# Reading the interface of a minibinder for phosphoglycolate phosphatase

A histidine sits between a glutamate and an aspartate on one helix of the target, phosphoglycolate phosphatase from Actinomycetes. That helix and the neighboring surface form the site for a 65-residue minibinder. All structures here are models, and the binding effects estimated from them have not been tested in the laboratory.

Target sequence: MRSATPAGHAELEDYVRPVNPDHFWSTYEEFRPAYDAGHLSDSQYWGRIRALTDLAPFDVSQAVELDTEHLLEADEEMVDLVLRFIGEGHSVGILSNVPAALGAKVRASQPWLEECAAVTLSCDIGVAKPDPEAYHVAVDALGAQAKDTYFFDDRPDFVAGAQRVGLNAHLFTGPDSVRF

Starting binder sequence: LNEDELYNVRKIIKTKDGFLLAEYFEDLTAKEVEEVVEQAKKEGAMVYVVPKDGDPSDTSRYKFL

Structure prediction before any mutation:
Amino acid sequence: MRSATPAGHAELEDYVRPVNPDHFWSTYEEFRPAYDAGHLSDSQYWGRIRALTDLAPFDVSQAVELDTEHLLEADEEMVDLVLRFIGEGHSVGILSNVPAALGAKVRASQPWLEECAAVTLSCDIGVAKPDPEAYHVAVDALGAQAKDTYFFDDRPDFVAGAQRVGLNAHLFTGPDSVRF
Amino acid sequence: LNEDELYNVRKIIKTKDGFLLAEYFEDLTAKEVEEVVEQAKKEGAMVYVVPKDGDPSDTSRYKFL
Repeated sequence: MRSATPAGHAELEDYVRPVNPDHFWSTYEEFRPAYDAGHLSDSQYWGRIRALTDLAPFDVSQAVELDTEHLLEADEEMVDLVLRFIGEGHSVGILSNVPAALGAKVRASQPWLEECAAVTLSCDIGVAKPDPEAYHVAVDALGAQAKDTYFFDDRPDFVAGAQRVGLNAHLFTGPDSVRF
Repeated sequence: LNEDELYNVRKIIKTKDGFLLAEYFEDLTAKEVEEVVEQAKKEGAMVYVVPKDGDPSDTSRYKFL
């Protein structure tokens, strides 16, 4: 599970200087599924946001850097939880919606992912939550069946997507909410 | 497969870093899907087949890993 920090959003917002911050963020979110699934390049994603929200010119590479840096921060409690479950003999997999730039950085900077049974990134497989295929690929990467797999996500729509394909899906509200 | 339907197909391979989309095909006929599946069998790949106009949860899965 990854989420942007408030400081990370503020830093990106300060860099791009949107006239209407709410419009900037809604446009950011509108195209995010396609960006996460690898259907939009960095230039295409940020170019669309700039054009639709009338932003002053900015360096796309810098926007990518700011956007990805704050999403790289791992929740230490969640990492500890994952490593504990692995140590207890559980097969733990990751299914994450991330654009290619972030995916490359995550794999380079987060060695605990190598301990997981599978790491499935939306940009690598060309499909993202809540598309049923994303869950199918992730479960197959674990070598498991949906009925035997628990799924936790802080997004209700991603939890609902997992339920539709037969996963034992529950809303994640923090490390203490993960129960078998 | 239904000869009157079109299919979207993902061919996924296993790499050192996990599963990776190798090819994505849109609007394949049933015969074209069979050709992709046969090639994937030779390569040891995974193939996910979804009817273009059907329920996406009805994904046909071919596992040759």

Each variant is made from and compared with the current lead, initially the starting binder.

## 1. R10L

What happens when Arg10, on the binder's first strand, becomes leucine?

Predicted binding is sharply reduced. Arg10 forms a salt bridge with target Glu133, hydrogen-bonds to the Gly126 backbone and lies against Val127 and Glu133. With leucine, the binder has no reliable modeled position, probably because a hydrocarbon side chain cannot replace those polar links.

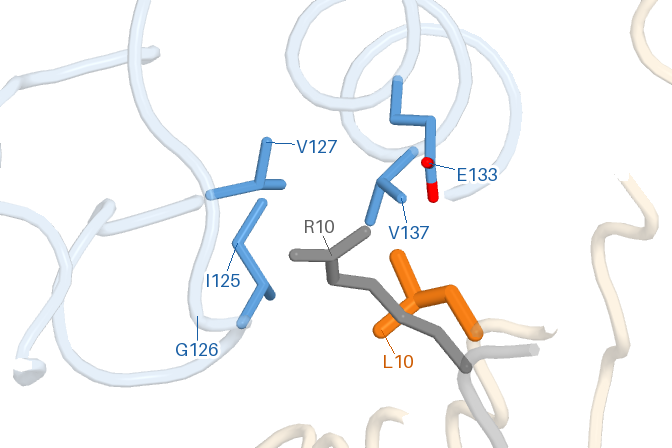
R10L overlaid on the earlier pose, with the old side chain gray, the new one orange and target Ile125, Gly126, Val127, Glu133 and Val137 blue. Here and below, any dashes link polar atoms that lie close in one sampled model; the description keeps to bonds found in a majority of the models.

## 2. Y48F

How does phenylalanine fare in place of Tyr48 on the binder's third strand?

The variant ranks far lower. Tyr48 rests against target His136 and Val137 and hydrogen-bonds to Asp140. Phenylalanine keeps the ring, yet the binder's placement becomes uncertain, which suggests that the hydroxyl is an important anchor.

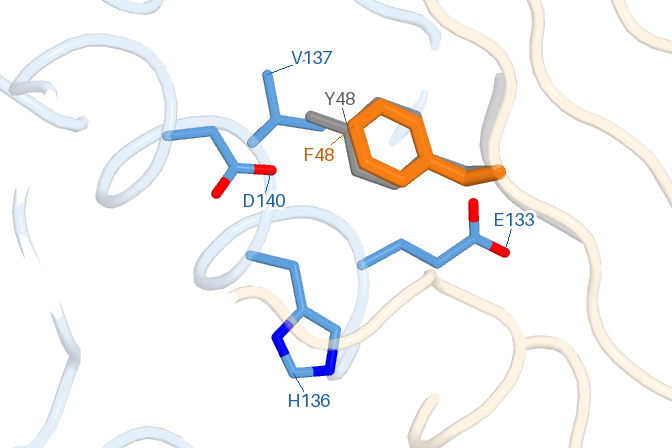
Y48F overlaid on the earlier pose, beside target Glu133, His136, Val137 and Asp140.

## 3. R10D

What if binder Arg10 becomes aspartate?

Computed binding goes down steeply, and no dependable pose emerges. The arginine pairs with target Glu133, whereas aspartate would bring a like charge toward it and is probably too short to reach the Gly126 backbone.

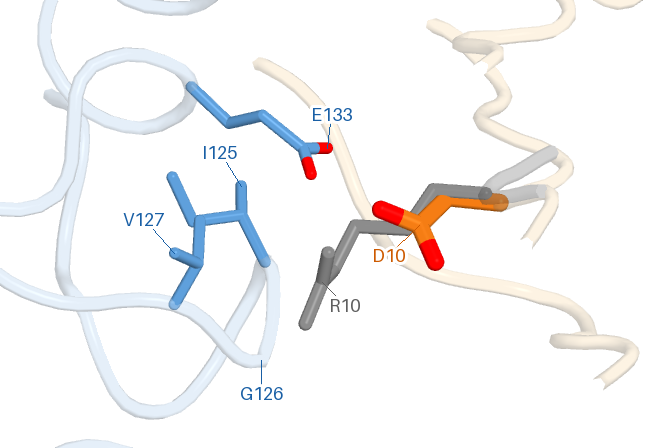
R10D overlaid on the earlier pose, near target Ile125, Gly126, Val127 and Glu133.

## 4. L20Y

What does tyrosine do in place of Leu20 on the binder's second strand?

Predicted binding is essentially unchanged, so leucine stays. Leu20 touches target Asp124. Tyrosine instead meets Ala118, Thr120 and Ala141, hydrogen-bonds to the Ala141 backbone and pairs its own backbone with that of Val119. Meanwhile, binder Phe19 loses contact with target Asp140. A richer set of contacts need not raise the ranking.

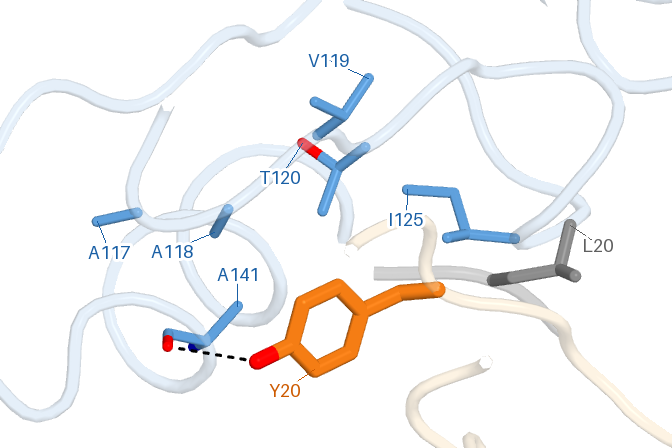
L20Y with the old binder overlaid on the new pose, near target Ala118, Val119, Thr120 and Ala141.

## 5. R61D

What follows from reversing the charge of Arg61 on the binder's fourth strand?

R61D ranks about the same and is not kept. Arg61 touches and hydrogen-bonds to target His136 and forms a salt bridge with Asp140, while aspartate makes no lasting contact. The binder shifts, and its Lys14 gains hydrogen bonds to the target backbone at Ala117 and Ala141, which may offset the losses.

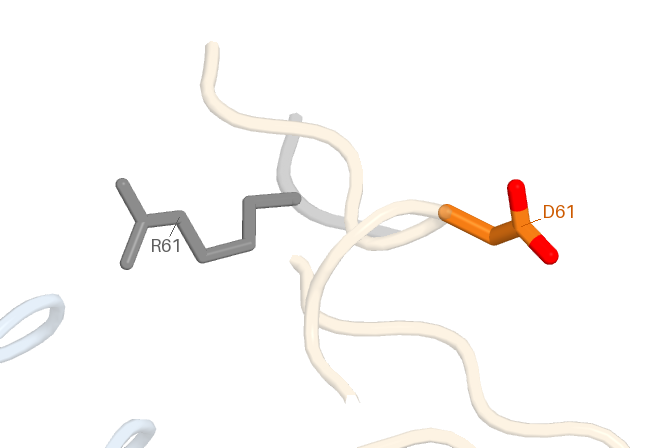
R61D with the old binder overlaid on the new pose and no target residue near enough to draw.

## 6. R10T

How does threonine compare with arginine at binder position 10?

It ranks lower, though less drastically than leucine or aspartate. Threonine lacks the charge and reach with which arginine links target Glu133 and Gly126, a likely reason for the decline. The pose is again unreliable, so contacts cannot explain the milder penalty.

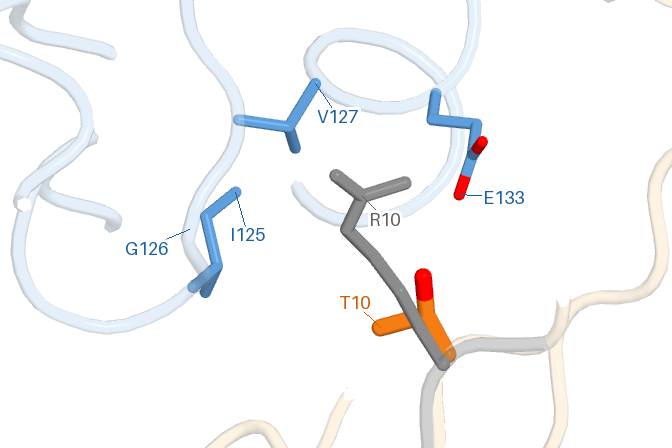
R10T overlaid on the earlier pose, near target Ile125, Gly126, Val127 and Glu133.

## 7. T59I

What is the effect of changing Thr59, in a binder loop, to isoleucine?

Predicted binding is improved, and this variant becomes the current lead. Threonine touches target His136, whereas isoleucine leans on Glu133, perhaps fitting against the nonpolar stem of that side chain.

The pose also shifts, so the benefit may not be purely local. Binder Arg10 gains a hydrogen bond to the target backbone at Ile125, as does binder Lys14 at Ala117 and Ala141. Binder Asp17 loses its bond to target Arg107, and binder Phe19 leaves target Val137 and Asp140.

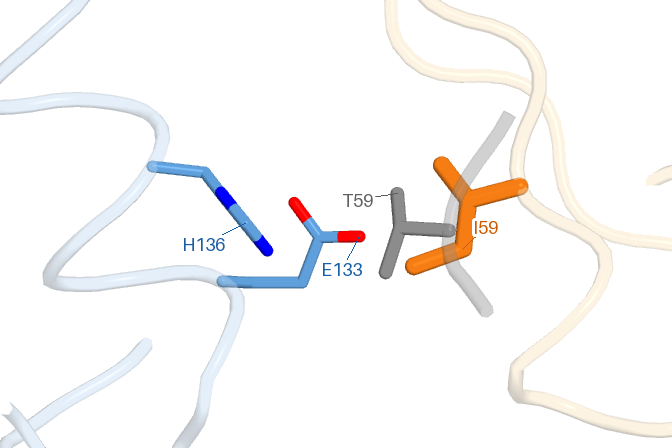
T59I beside target Glu133 and His136.

## 8. Y48D

What happens with aspartate in place of binder Tyr48?

The mutation is predicted to diminish binding greatly. In the current lead, Tyr48 covers target Val137 and hydrogen-bonds to Asp140. Aspartate removes the ring and may repel Asp140, and the binder can no longer be placed with confidence.

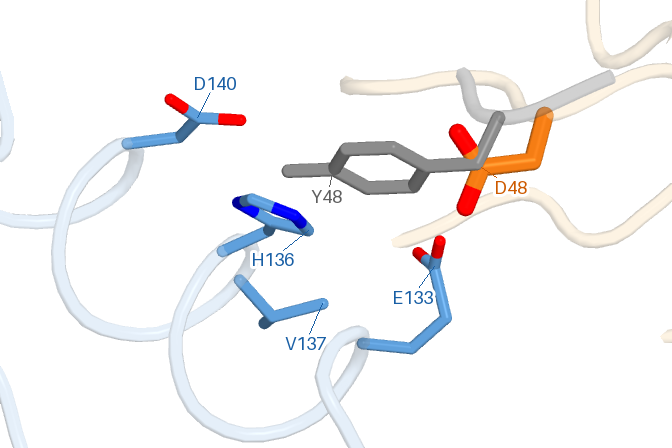
Y48D with target Glu133, His136, Val137 and Asp140.

## 9. I59R

How does arginine at binder position 59 fare beside the acidic helix?

I59R ranks far lower. Isoleucine's contact with target Glu133 gives way to a salt bridge with Asp140, and the binder moves. Its Asp17 and Phe19 regain their starting contacts, but its Lys14 and Gly18 lose hydrogen bonds to the target backbone. The new charge pair apparently cannot make up for the rearrangement.

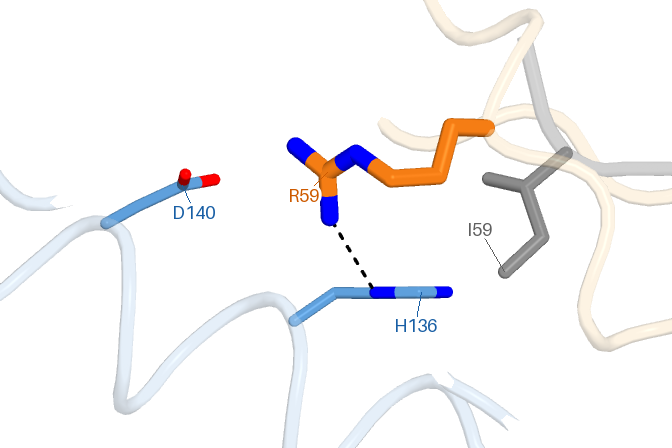
I59R with the old binder overlaid on the new pose, beside target His136 and Asp140.

## 10. Y24F

What comes of removing the hydroxyl from Tyr24 on the binder's second strand?

Computed binding goes up, and Y24F joins T59I in the current lead. Tyrosine has no persistent target contact, but phenylalanine settles against target Ile125 and Gly126, plausibly because it has no hydroxyl to bury. Elsewhere, binder Arg61 gains a salt bridge with target Glu133, and binder Ala22 parts from target Ile125.

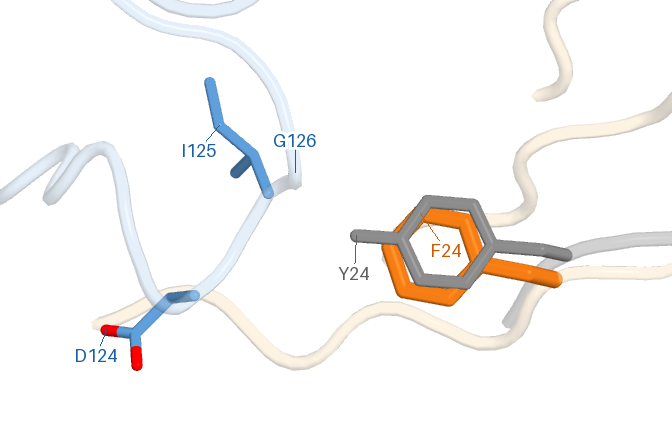
Y24F beside target Asp124, Ile125 and Gly126.

## 11. R61K

What if binder Arg61 becomes lysine, keeping its positive charge?

Predicted binding is strongly reduced. In this lead, Arg61 pairs with target Glu133 while touching and hydrogen-bonding to His136. Lysine holds neither, although binder Arg10 picks up a salt bridge with Glu133. Arginine's broad, flat tip may engage both partners in a way that a single amine cannot.

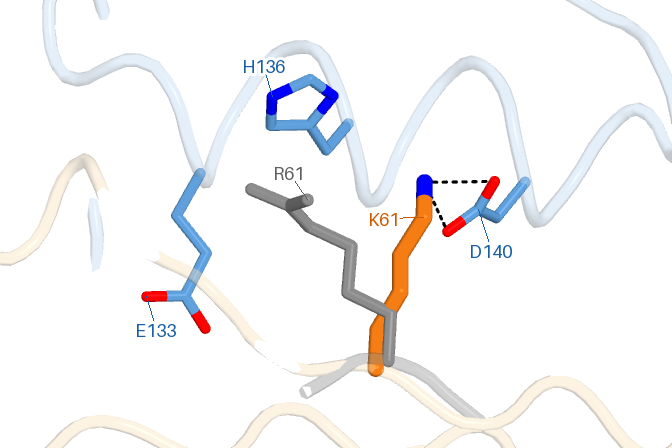
R61K with target Glu133, His136 and Asp140.

## 12. F19W

How does tryptophan perform in place of Phe19 on the binder's second strand?

It ranks much lower. In the current lead, Phe19 nestles among target Arg107, Leu113, Val119 and Leu121, whereas tryptophan touches only Ala141. The pose shifts, and binder Lys14 loses target Ala117 and Ala118. The larger ring probably does not fit where phenylalanine sits.

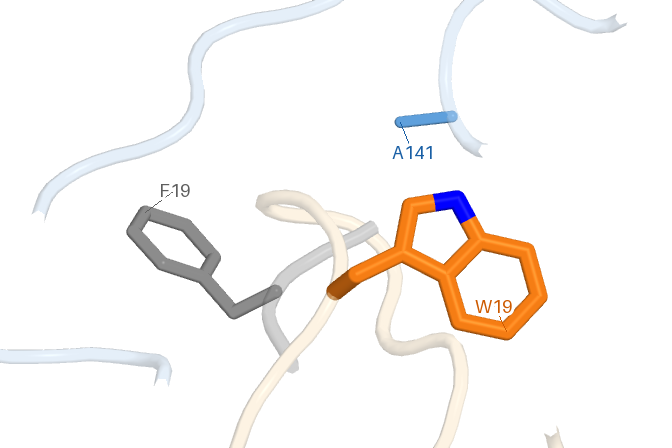
F19W with the old binder overlaid on the new pose, beside target Ala141.

## 13. I59M

What happens when binder Ile59 becomes methionine, another nonpolar residue?

Computed binding goes down markedly. Both side chains touch target Glu133, so the local contact does not explain the drop. Nearby, however, binder Arg61 loses its salt bridge to Glu133 and its hydrogen bond to target His136. The stiffer, branched isoleucine may help keep that arginine in position.

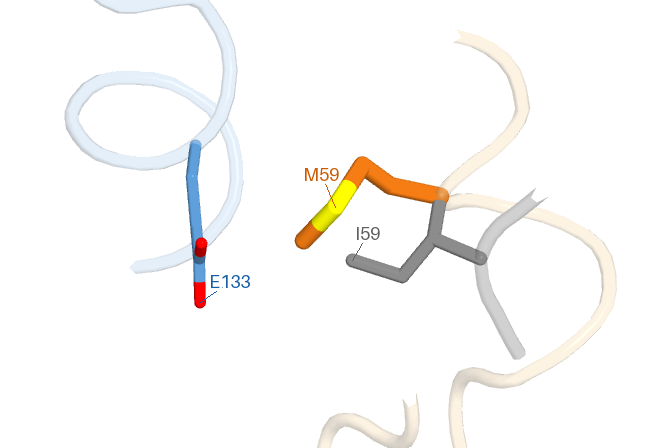
I59M beside target Glu133.

## 14. G18W

What does tryptophan do in place of Gly18 in a binder loop?

It is predicted to diminish binding severely. The backbone hydrogen bond with target Val119 survives, and the new ring touches Glu114 and Val119. Among other changes, binder Phe24 loses target Ile125. The contacts give no clear explanation, but the loop may need glycine's small size or flexibility.

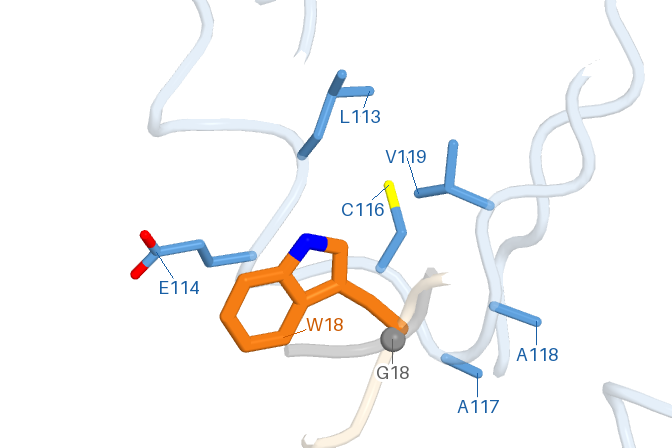
G18W near target Leu113, Glu114, Ala118 and Val119.

## 15. R61S

How does a small polar serine compare with binder Arg61?

R61S ranks far lower. Arginine's links to target Glu133 and His136 disappear, serine finds no stable partner, and binder Leu65 loses target Ala141. Since aspartate is tolerated here in the starting binder, the need for arginine seems to depend on the pose and the surrounding sequence.

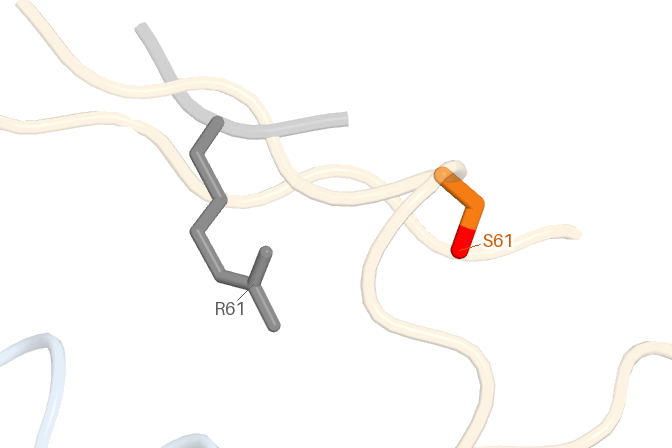
R61S with the old binder overlaid on the new pose and no target residue within drawing range.

## 16. I12Y

What is the effect of replacing Ile12, on the binder's first strand, with tyrosine?

The mutation is predicted to boost binding and is carried forward. Tyrosine keeps isoleucine's contacts with target Ile125 and Val137, and adds hydrogen bonds to Glu133 and the Ile125 backbone. A ring with a polar tip seems well suited to this nonpolar patch with polar edges.

The pose shifts as well. Binder Arg10 regains its salt bridge with target Glu133, binder Asp17 pairs backbones with target Val119, and binder Lys14 releases target Ala117 and Ala118.

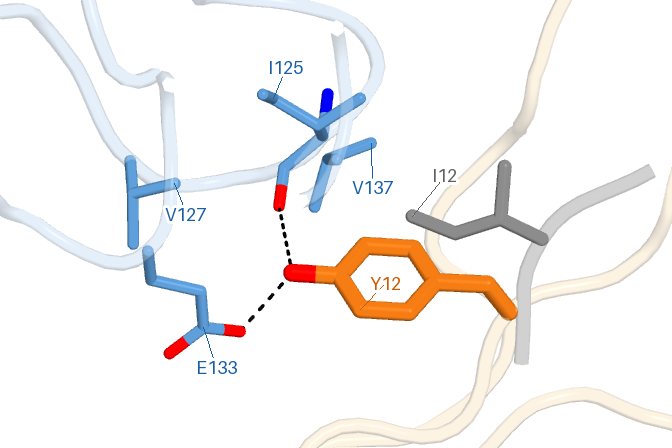
I12Y among target Ile125, Val127, Glu133 and Val137.

## What the target wants from a binder

The best design overall combines I12Y, Y24F and T59I. It ranks far higher than the start, and its interface is modeled with confidence.

Final binder sequence: LNEDELYNVRKYIKTKDGFLLAEFFEDLTAKEVEEVVEQAKKEGAMVYVVPKDGDPSDISRYKFL

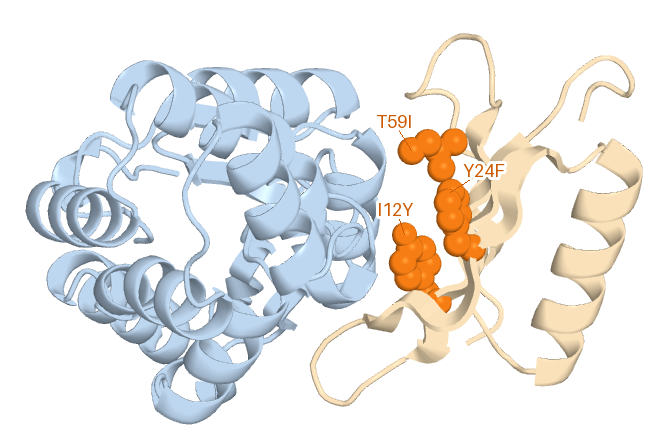
The final complex, with the target pale blue, the binder pale orange and the side chains that differ from the start as orange spheres.

The predictions favor a binder that covers target Ile125 and Val137 while offering positive charges and hydrogen bonds to the acidic helix. In the final model, binder Arg10 pairs with target Glu133, and binder Arg61 and Lys63 pair with target Asp140. Binder Tyr12 and Tyr48 combine packing with hydrogen bonds to those same acids, while binder Leu21 bonds backbone to backbone with target Asp124.

Elsewhere on the binder, the models prefer phenylalanine at 19 and 24, glycine at 18 and a branched, nonpolar isoleucine at 59. Position 20 accepts leucine or tyrosine. The predictions argue against replacing Arg10, removing the hydroxyl of Tyr48, putting an acid at either position, or placing tryptophan at 18 or 19 or a long, flexible side chain at 59. Where binder Arg61 spans target Glu133 and His136, even lysine is predicted to be a poor substitute.